# Nanobody design review: inhibitor of trypsin and Hageman factor

The nanobody covers a largely hydrophobic surface on the inhibitor of trypsin and Hageman factor, a small protein from flowering plants. The surface runs from one face of a helix, across an exposed strand, to a loop in which a phenylalanine sits beside an aspartate.

Target sequence: MSSECQGKSSWPELLGVSGATAVAIIERENPLVTAIIVPPGSSVIFDFCCDRVWVYVDNNGNVDRVPRIG

Starting nanobody: ELQLVESGGGLVQAGGSLTVSCAASGFTDGINSMGWSRQAPGKERELVAAISDKGETVYADTVKGRFTISRDNAKNTLYLQMNSLKPEDTAMYYCAALVIYKKNGLYKASTYWGQGTQVTVSG

Structure prediction before any mutation:
Amino acid sequence: MSSECQGKSSWPELLGVSGATAVAIIERENPLVTAIIVPPGSSVIFDFCCDRVWVYVDNNGNVDRVPRIG
Amino acid sequence: ELQLVESGGGLVQAGGSLTVSCAASGFTDGINSMGWSRQAPGKERELVAAISDKGETVYADTVKGRFTISRDNAKNTLYLQMNSLKPEDTAMYYCAALVIYKKNGLYKASTYWGQGTQVTVSG
Repeated sequence: MSSECQGKSSWPELLGVSGATAVAIIERENPLVTAIIVPPGSSVIFDFCCDRVWVYVDNNGNVDRVPRIG
Repeated sequence: ELQLVESGGGLVQAGGSLTVSCAASGFTDGINSMGWSRQAPGKERELVAAISDKGETVYADTVKGRFTISRDNAKNTLYLQMNSLKPEDTAMYYCAALVIYKKNGLYKASTYWGQGTQVTVSG
């Protein structure tokens, strides 16, 4: 279902933060989303969803792309 | 375990058409999105097209208007119809599936890849 996304939609301040910490902060700051960790090399397929935030992490498990609704 | 098997690659003349297929089997319930990427020798793998579980599609600019992605959910099969083929389309074409699962209280994505099917376009 597609609708206009509600609440905070981008977390540039989380670059370099651990994936687990980033998930906790994202879901606290926007309780309408589910944050999903994406390991290195897993970015081939895209759709858009207002209740999801992709949290891309590097090989050390730290956020390496700005998390945003999508 | 999710398995992806591509088929339908081959040699085709420029201007021709070809359909590649990808059969998904095993743990298919968690599949979120599927797509095609391609890799030519000496180049990085690039996204060609993707389709979500809701049928939303994305195409690389270099293939728009020529390629069509589709998905048969009943057969767990992904298709790529390639028309007006050019020598520049020559590559190994890989099927991919994005699976979302929960582990230790966290949702995580995992990408599964097939072994690839070669498409060669000759002038």

At the start, the binder's third complementarity-determining region (CDR3) lies along the strand, with Tyr107 and Ala109 making backbone hydrogen bonds to target Ile37. CDR1, CDR2 and the framework meet the loop at target Ile45, Phe46 and Asp47.

Each trial makes substitutions in the best binder so far, called the parent sequence, and is compared with it. All structures and binding outcomes here come from computation, not measurement.

## Trial 1: positions 34 and 98

Changing methionine 34 to phenylalanine and leucine 98 to isoleucine leaves predicted affinity about level. In CDR1, position 34 trades a glancing contact with target Ile45 for one with Phe46. In CDR3, position 98 moves from target Ile45 and Trp54 to Val44 and Phe46, plausibly an even exchange of hydrophobic partners. The starting design remains the parent sequence.

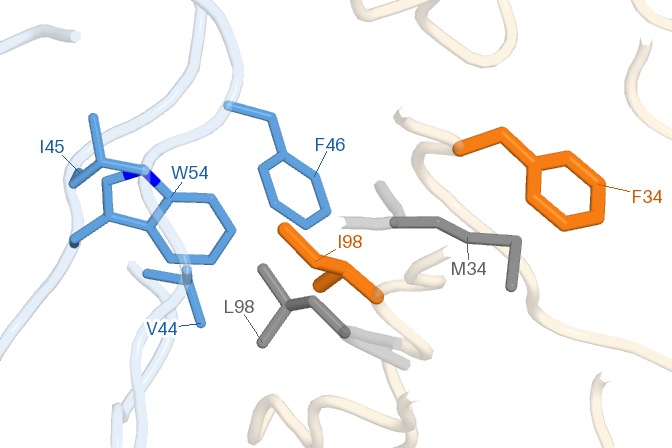
Leucine 98 to isoleucine and methionine 34 to phenylalanine, with old side chains gray, new ones orange, and target Val44, Ile45, Phe46 and Trp54 blue. Only one of the repeated predictions is pictured each time, with dashes for its possible hydrogen bonds; the text counts only contacts that most of the models share.

## Trial 2: positions 33, 52 and 107

Serine 33 to arginine, serine 52 to glycine and tyrosine 107 to methionine together come out ahead in the prediction. Where Ser33 rests on target Ile45, Arg33 forms a salt bridge with target Asp47, though near the like charge of target Arg52. Gly52 gives up serine's contact with that aspartate, and Met107 loses target Thr34 while keeping Ile36 and the backbone bond. The salt bridge may outweigh these losses, but this trial does not isolate it. All three substitutions carry forward.

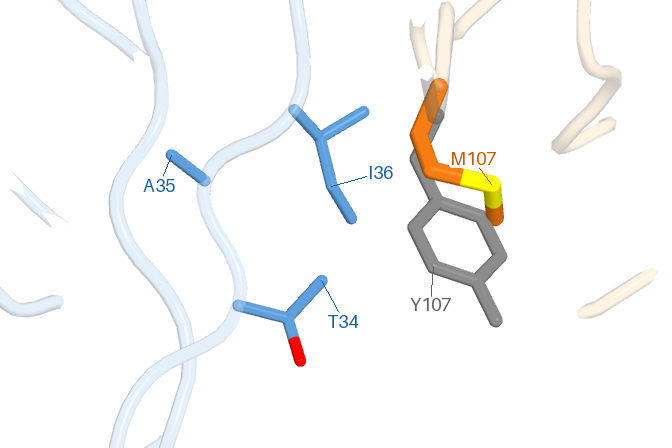
Tyrosine 107 to methionine beside target Thr34, Ala35 and Ile36.

## Trial 3: positions 98 and 108

With leucine 98 to phenylalanine and lysine 108 to phenylalanine, the modelled interaction gets weaker. Phe98 keeps target Trp54 and adds Ile45, while Phe108 lies against target Ile37 as lysine does. These contacts do not explain the decline, and neither substitution is kept.

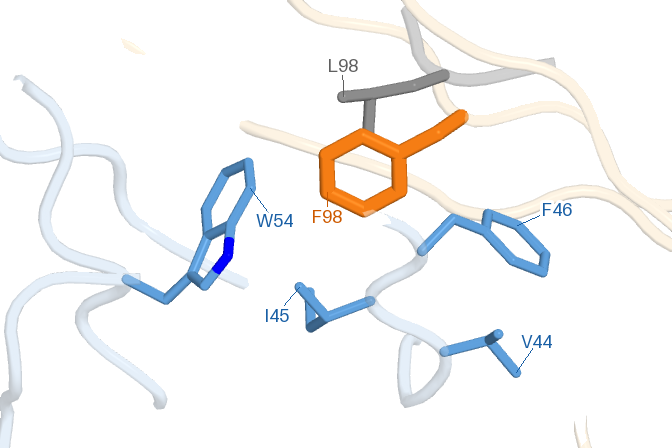
Leucine 98 to phenylalanine among target Val44, Ile45, Phe46 and Trp54.

## Trial 4: positions 101, 106 and 107

The combination of tyrosine 101 to isoleucine, leucine 106 to aspartate and methionine 107 to leucine is expected to hurt. Leu106 covers Ala20 and Val23 on the target helix, whereas Asp106 leaves them for target Ile37, perhaps because a carboxylate suits that nonpolar patch poorly. Ile101 loses a faint contact with target Pro39, and Leu107 preserves methionine's contacts. The parent sequence stands.

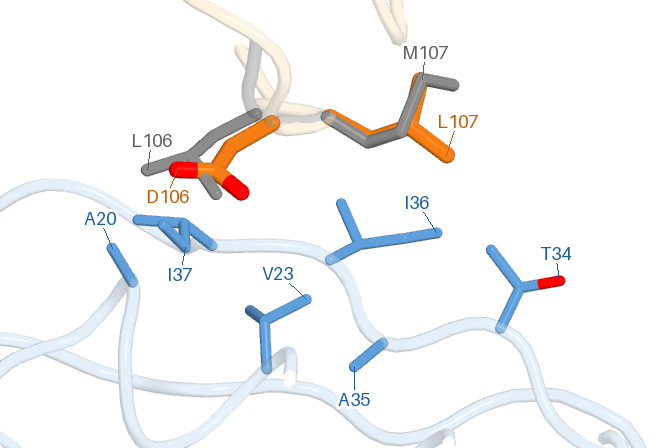
Methionine 107 to leucine and leucine 106 to aspartate, with target Ala20, Val23, Ile36 and Ile37.

## Trial 5: positions 33, 107 and 111

After arginine 33 to proline, methionine 107 to leucine and threonine 111 to aspartate, predicted affinity falls sharply. Pro33 only grazes target Ile45, the salt bridge is gone, and the binder shifts. Leu107 holds the same strand contacts, while Asp111 retains threonine's hydrogen bond to the backbone of target Ser43 and also meets Ser42. The lost charge pair and proline's backbone constraint are both plausible causes. The set is dropped.

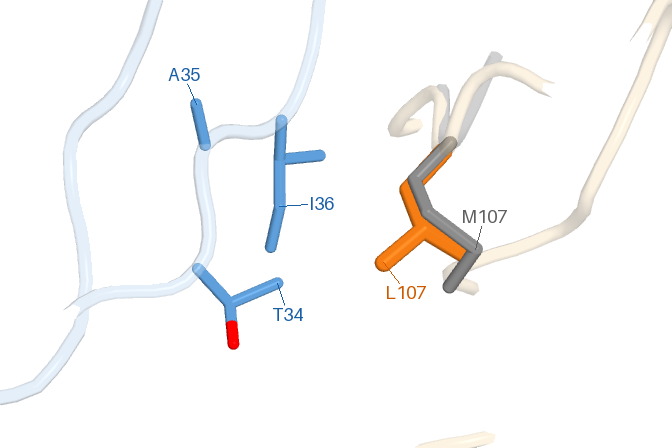
Methionine 107 to leucine beside target Thr34, Ala35 and Ile36.

## Trial 6: positions 33, 100 and 107

A variant with arginine 33 to serine, isoleucine 100 to valine and methionine 107 to tyrosine is less likely to bind, by the model. Val100 still touches target Ile36, and Tyr107 adds target Thr34. Ser33, short and neutral, cannot form the salt bridge to target Asp47, which seems the likeliest cost. The parent sequence is unchanged.

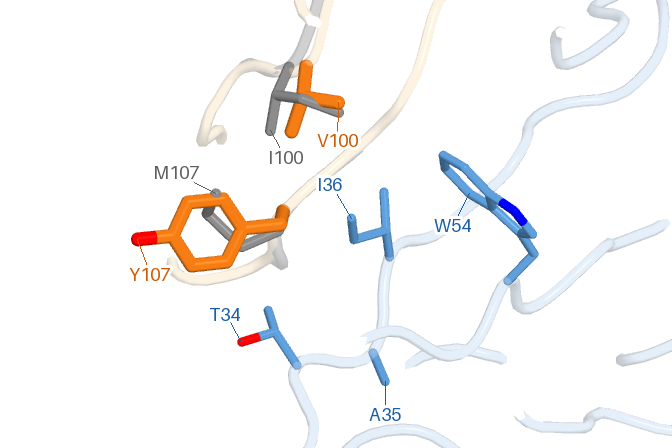
Methionine 107 to tyrosine and isoleucine 100 to valine, with target Thr34, Ile36 and Trp54.

## Trial 7: positions 107 and 111

Methionine 107 to phenylalanine with threonine 111 to arginine comes out far behind in the prediction. In the parent sequence these positions hold the target strand and target Ser43, respectively. The variant cannot be placed reliably on the target, so no new contacts are available to explain the result. It is set aside.

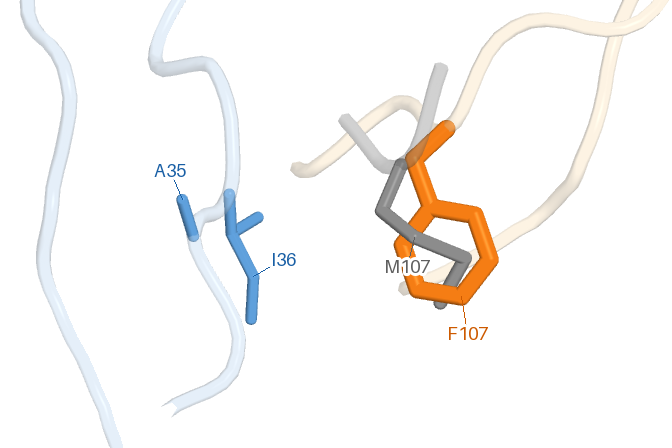
Methionine 107 to phenylalanine, laid onto the parent's pose beside target Ala35 and Ile36.

## Trial 8: positions 33, 107 and 111

Substituting arginine 33 to leucine, methionine 107 to histidine and threonine 111 to asparagine lowers predicted affinity. Leu33 exchanges the salt bridge for nonpolar contact with target Ile45 and Phe46. His107 adds target Thr34, and Asn111 leaves its hydrogen bond with target Ser43 to rest on Val44. The new packing apparently does not repay the lost polar interactions, and none of it carries forward.

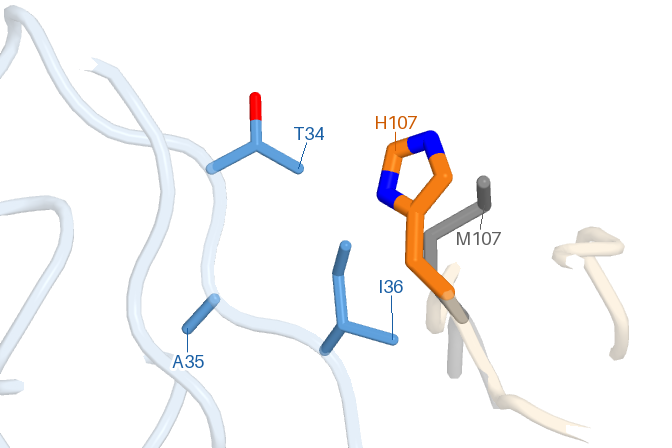
Methionine 107 to histidine beside target Thr34, Ala35 and Ile36.

## Trial 9: positions 34, 50 and 111

Methionine 34 to tryptophan, alanine 50 to arginine and threonine 111 to tryptophan weaken the modelled interaction. The binder adopts a different pose, in which Arg50 pairs with target Glu27, Trp111 skims target Thr34 and Asp51, and Trp34 has no stable partner. Their former contacts with target Ile45 and Ser43 disappear, suggesting that the original arrangement cannot house so much bulk. The parent sequence stays.

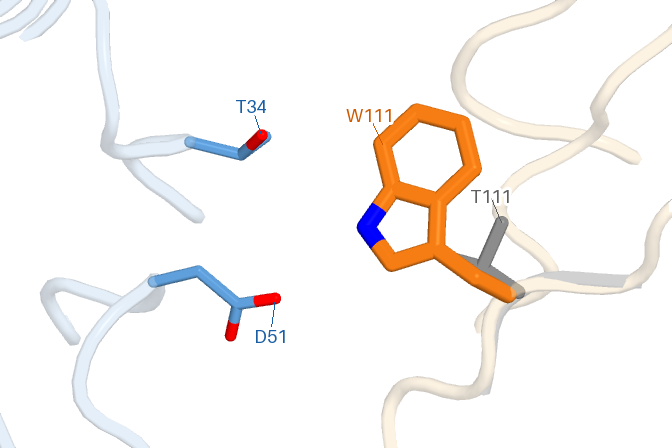
Threonine 111 to tryptophan near target Thr34 and Asp51, with the old binder laid onto the new pose.

## Trial 10: positions 50 and 111

Pairing alanine 50 to tryptophan with threonine 111 to glutamine is expected to hurt badly. Ala50 in CDR2 sits just within reach of target Ile45, so tryptophan might crowd the loop, while glutamine might disturb the bond to target Ser43. Without a dependable pose, both ideas remain conjecture. Neither substitution is kept.

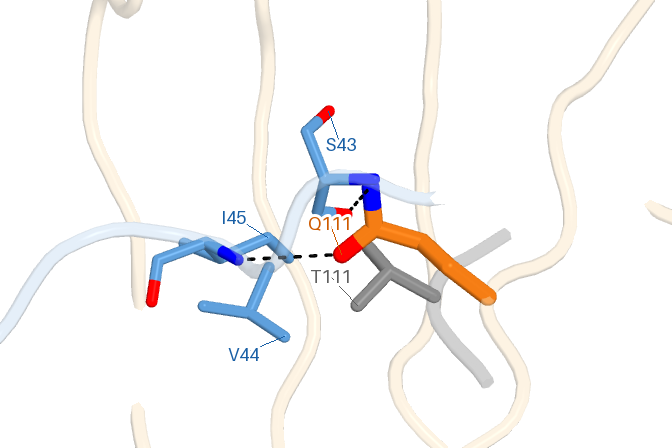
Threonine 111 to glutamine with target Ser43, Val44 and Ile45.

## Trial 11: positions 52 and 107

With glycine 52 to serine and methionine 107 to tyrosine, predicted affinity rises. Neither residue at binder position 52 holds a lasting contact. Tyr107 spans target Thr34 as well as Ile36 and keeps the backbone bond to Ile37, so its ring may cover the strand better, though serine could also steady CDR2.

Both substitutions carry forward. The new parent sequence differs from the start only by Arg33, which isolates that residue as a predicted gain.

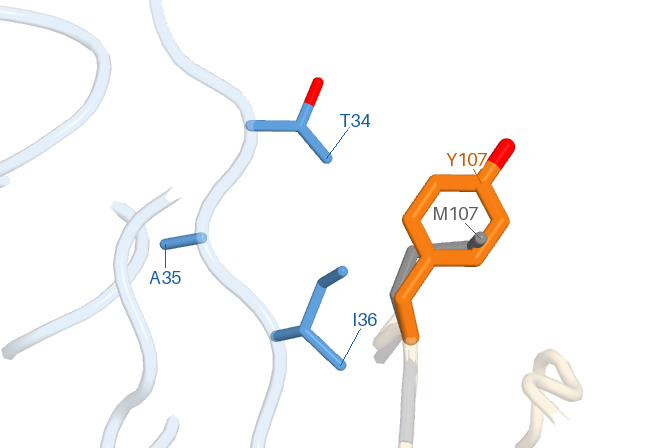
Methionine 107 to tyrosine beside target Thr34, Ala35 and Ile36.

## Trial 12: positions 33 and 109

Arginine 33 to tyrosine and alanine 109 to valine come out behind in the prediction. Tyr33 hydrogen-bonds to target Arg52 but gives up Phe46 and the salt bridge with Asp47. Val109 keeps its backbone bond and adds target Val38 and Trp54. The lost charge pair probably matters more than these additions, although valine is not tested alone. The pair is dropped.

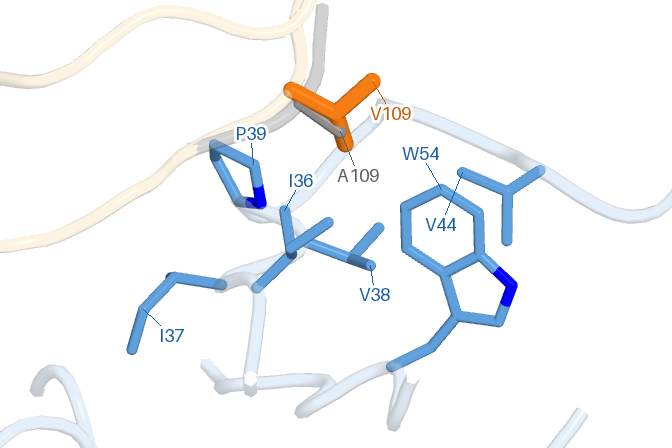
Alanine 109 to valine among target Ile37, Val38, Val44 and Trp54.

## Trial 13: positions 33 and 58

Changing arginine 33 to serine and valine 58 to asparagine makes the modelled interaction weaker. Ser33 has no consistent partner, and Asn58 in CDR2 only brushes target Phe46, whereas valine lies against Asp47. Both positions therefore let go of the target's aspartate, a reasonable explanation for the decline. The parent sequence stands.

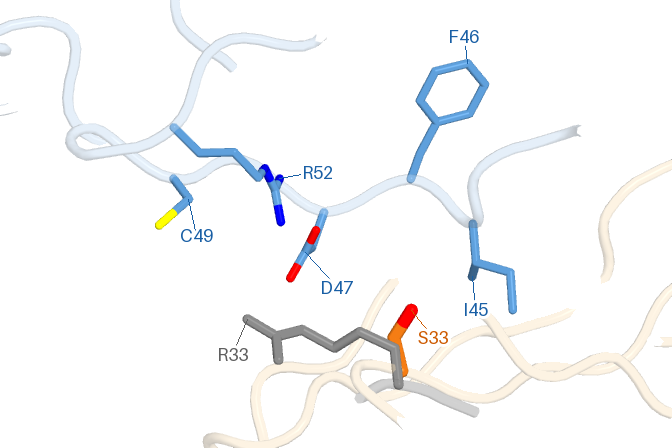
Arginine 33 to serine facing target Phe46, Asp47 and Arg52.

## Trial 14: positions 98 and 100

Leucine 98 to phenylalanine plus isoleucine 100 to leucine leaves the nanobody much less likely to bind, by the model. In the parent sequence, Leu98 fits against target Phe46 and Trp54, and Ile100 against target Ile36. The variant yields no trustworthy pose and is not kept. Since both replacements are hydrophobic, side-chain size or shape may be the difficulty.

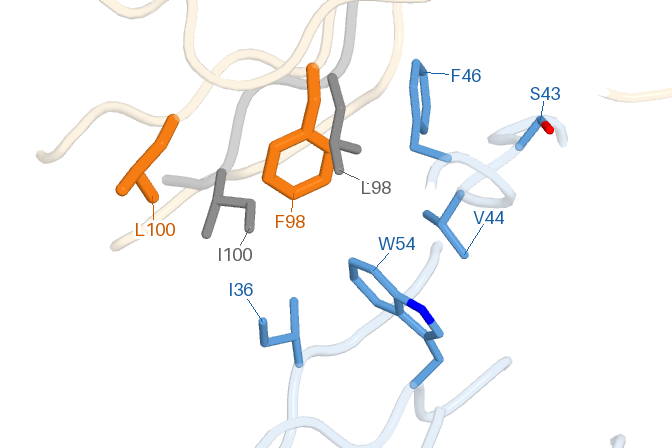
Leucine 98 to phenylalanine and isoleucine 100 to leucine, laid onto the parent's pose with target Ile36, Phe46 and Trp54.

## Trial 15: positions 58 and 111

Together, valine 58 to asparagine and threonine 111 to valine are expected to help. Asn58 trades contact with target Asp47 for a hydrogen bond to the backbone of target Phe46. Valine is close to threonine in shape but has a methyl in place of the hydroxyl, and it leaves target Ser43 to settle on nonpolar Val44 and Phe46. Asn58 also appears in trial 13 without this hydrogen bond, so its role may depend on the surrounding residues. Both substitutions enter the parent sequence, their separate shares unknown.

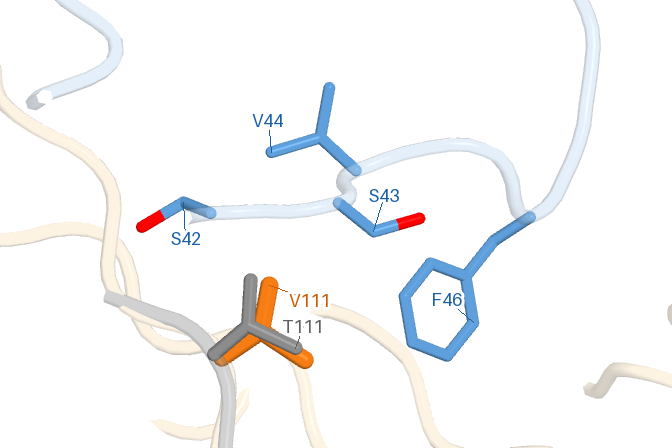
Threonine 111 to valine beside target Ser42, Ser43, Val44 and Phe46.

## Trial 16: positions 33 and 97

After arginine 33 to lysine and alanine 97 to valine, predicted affinity falls steeply. Lys33 keeps the salt bridge to target Asp47, and Val97 loses only a light touch on target Phe46. However, the pose shifts, taking Leu98 and Val111 off target Val44 and Lys108 off target Ile37. A salt bridge seems insufficient when CDR3 packing loosens. Either substitution could cause the shift, and neither is kept.

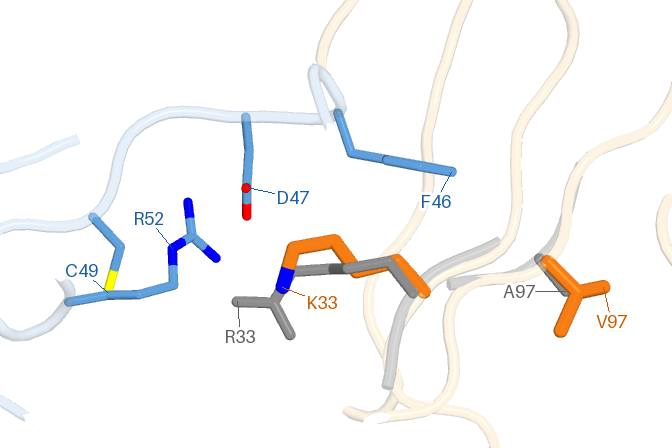
Arginine 33 to lysine and alanine 97 to valine, with target Phe46, Asp47 and Arg52.

## Trial 17: positions 33, 58 and 108

Arginine 33 to serine, asparagine 58 to isoleucine and lysine 108 to tyrosine make the modelled interaction much weaker. Ser33 and Ile58 both touch target Phe46, but the salt bridge and the hydrogen bond to the loop backbone are lost. Tyr108 stays on target Ile37, joined by Leu106. That extra packing appears a poor replacement for the polar anchors, and the parent sequence is retained.

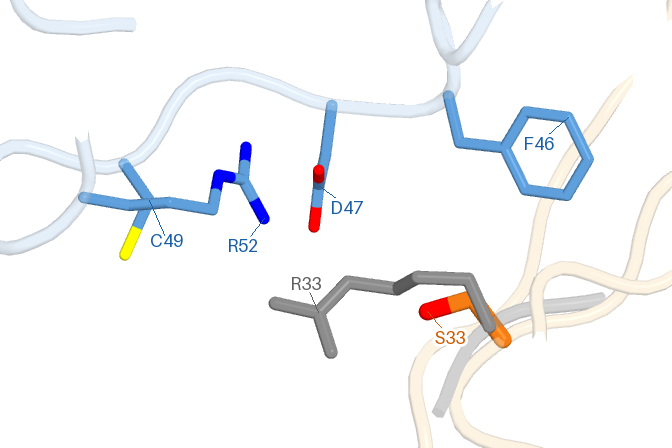
Arginine 33 to serine near target Phe46, Asp47, Cys49 and Arg52.

## Trial 18: positions 32, 33 and 108

The variant carrying asparagine 32 to serine, arginine 33 to glutamine and lysine 108 to tyrosine comes out far behind in the prediction. Position 32 has no stable contact either way. Gln33 keeps target Phe46 but offers Asp47 only a neutral hydrogen bond, while Tyr108 and Leu106 again meet target Ile37. The missing charge is a likely cost, though Tyr108, shared with trial 17, may contribute. The set is dropped.

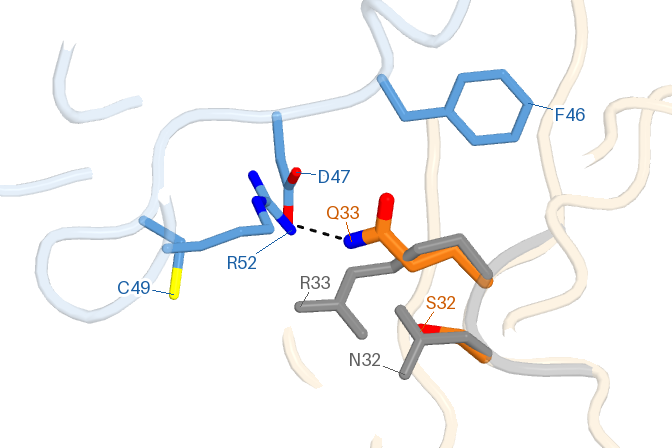
Arginine 33 to glutamine and asparagine 32 to serine, with target Phe46, Asp47 and Arg52.

## Trial 19: positions 96 and 107

With alanine 96 to methionine and tyrosine 107 to isoleucine, binding is far less likely, by the model. Ala96 sits against target Phe46, where methionine may not fit, and isoleucine lacks the ring that covers target Thr34 and Ile36. No reliable pose emerges to test either explanation, and the parent sequence stays.

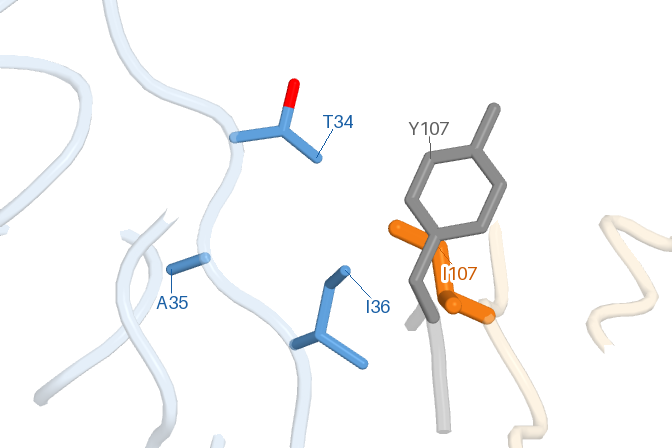
Tyrosine 107 to isoleucine, laid onto the parent's pose beside target Thr34, Ala35 and Ile36.

## What this target wants from a binder

The best design is that of trial 15, which differs from the start by serine 33 to arginine, valine 58 to asparagine and threonine 111 to valine. It comes out far ahead of the start in the prediction, with a confidently modelled interface.

Final nanobody: ELQLVESGGGLVQAGGSLTVSCAASGFTDGINRMGWSRQAPGKERELVAAISDKGETNYADTVKGRFTISRDNAKNTLYLQMNSLKPEDTAMYYCAALVIYKKNGLYKASVYWGQGTQVTVSG

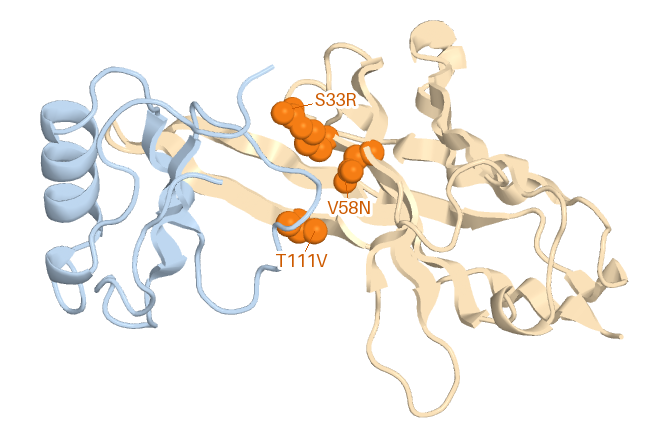
The whole final complex, with the target pale blue, the binder pale orange and side chains that differ from the start as orange spheres.

At the target loop, the predictions favor arginine at binder position 33, paired with target Asp47 despite the nearby target Arg52. Every variant that replaces it falls behind, though always with other substitutions present. Target Phe46 is enclosed by small or aliphatic binder residues: Leu47, Ala50, Ala96, Leu98 and Val111. Asn58, favored together with Val111, adds a hydrogen bond to the loop backbone.

Along the strand, the favored design keeps backbone bonds from positions 107 and 109 to target Ile37, with Tyr107 across target Thr34 and Ile36. Aliphatic side chains complete the cover, with Leu98 on target Trp54, Ile100 on target Ile36 and Leu106 on the helix.

What to avoid is less certain, because it rests on combined substitutions. The predictions disfavor variants with extra bulk at binder positions 50, 96 or 97, aromatic rings at 98 or 108, aspartate at 106, or a charged or larger side chain at 111.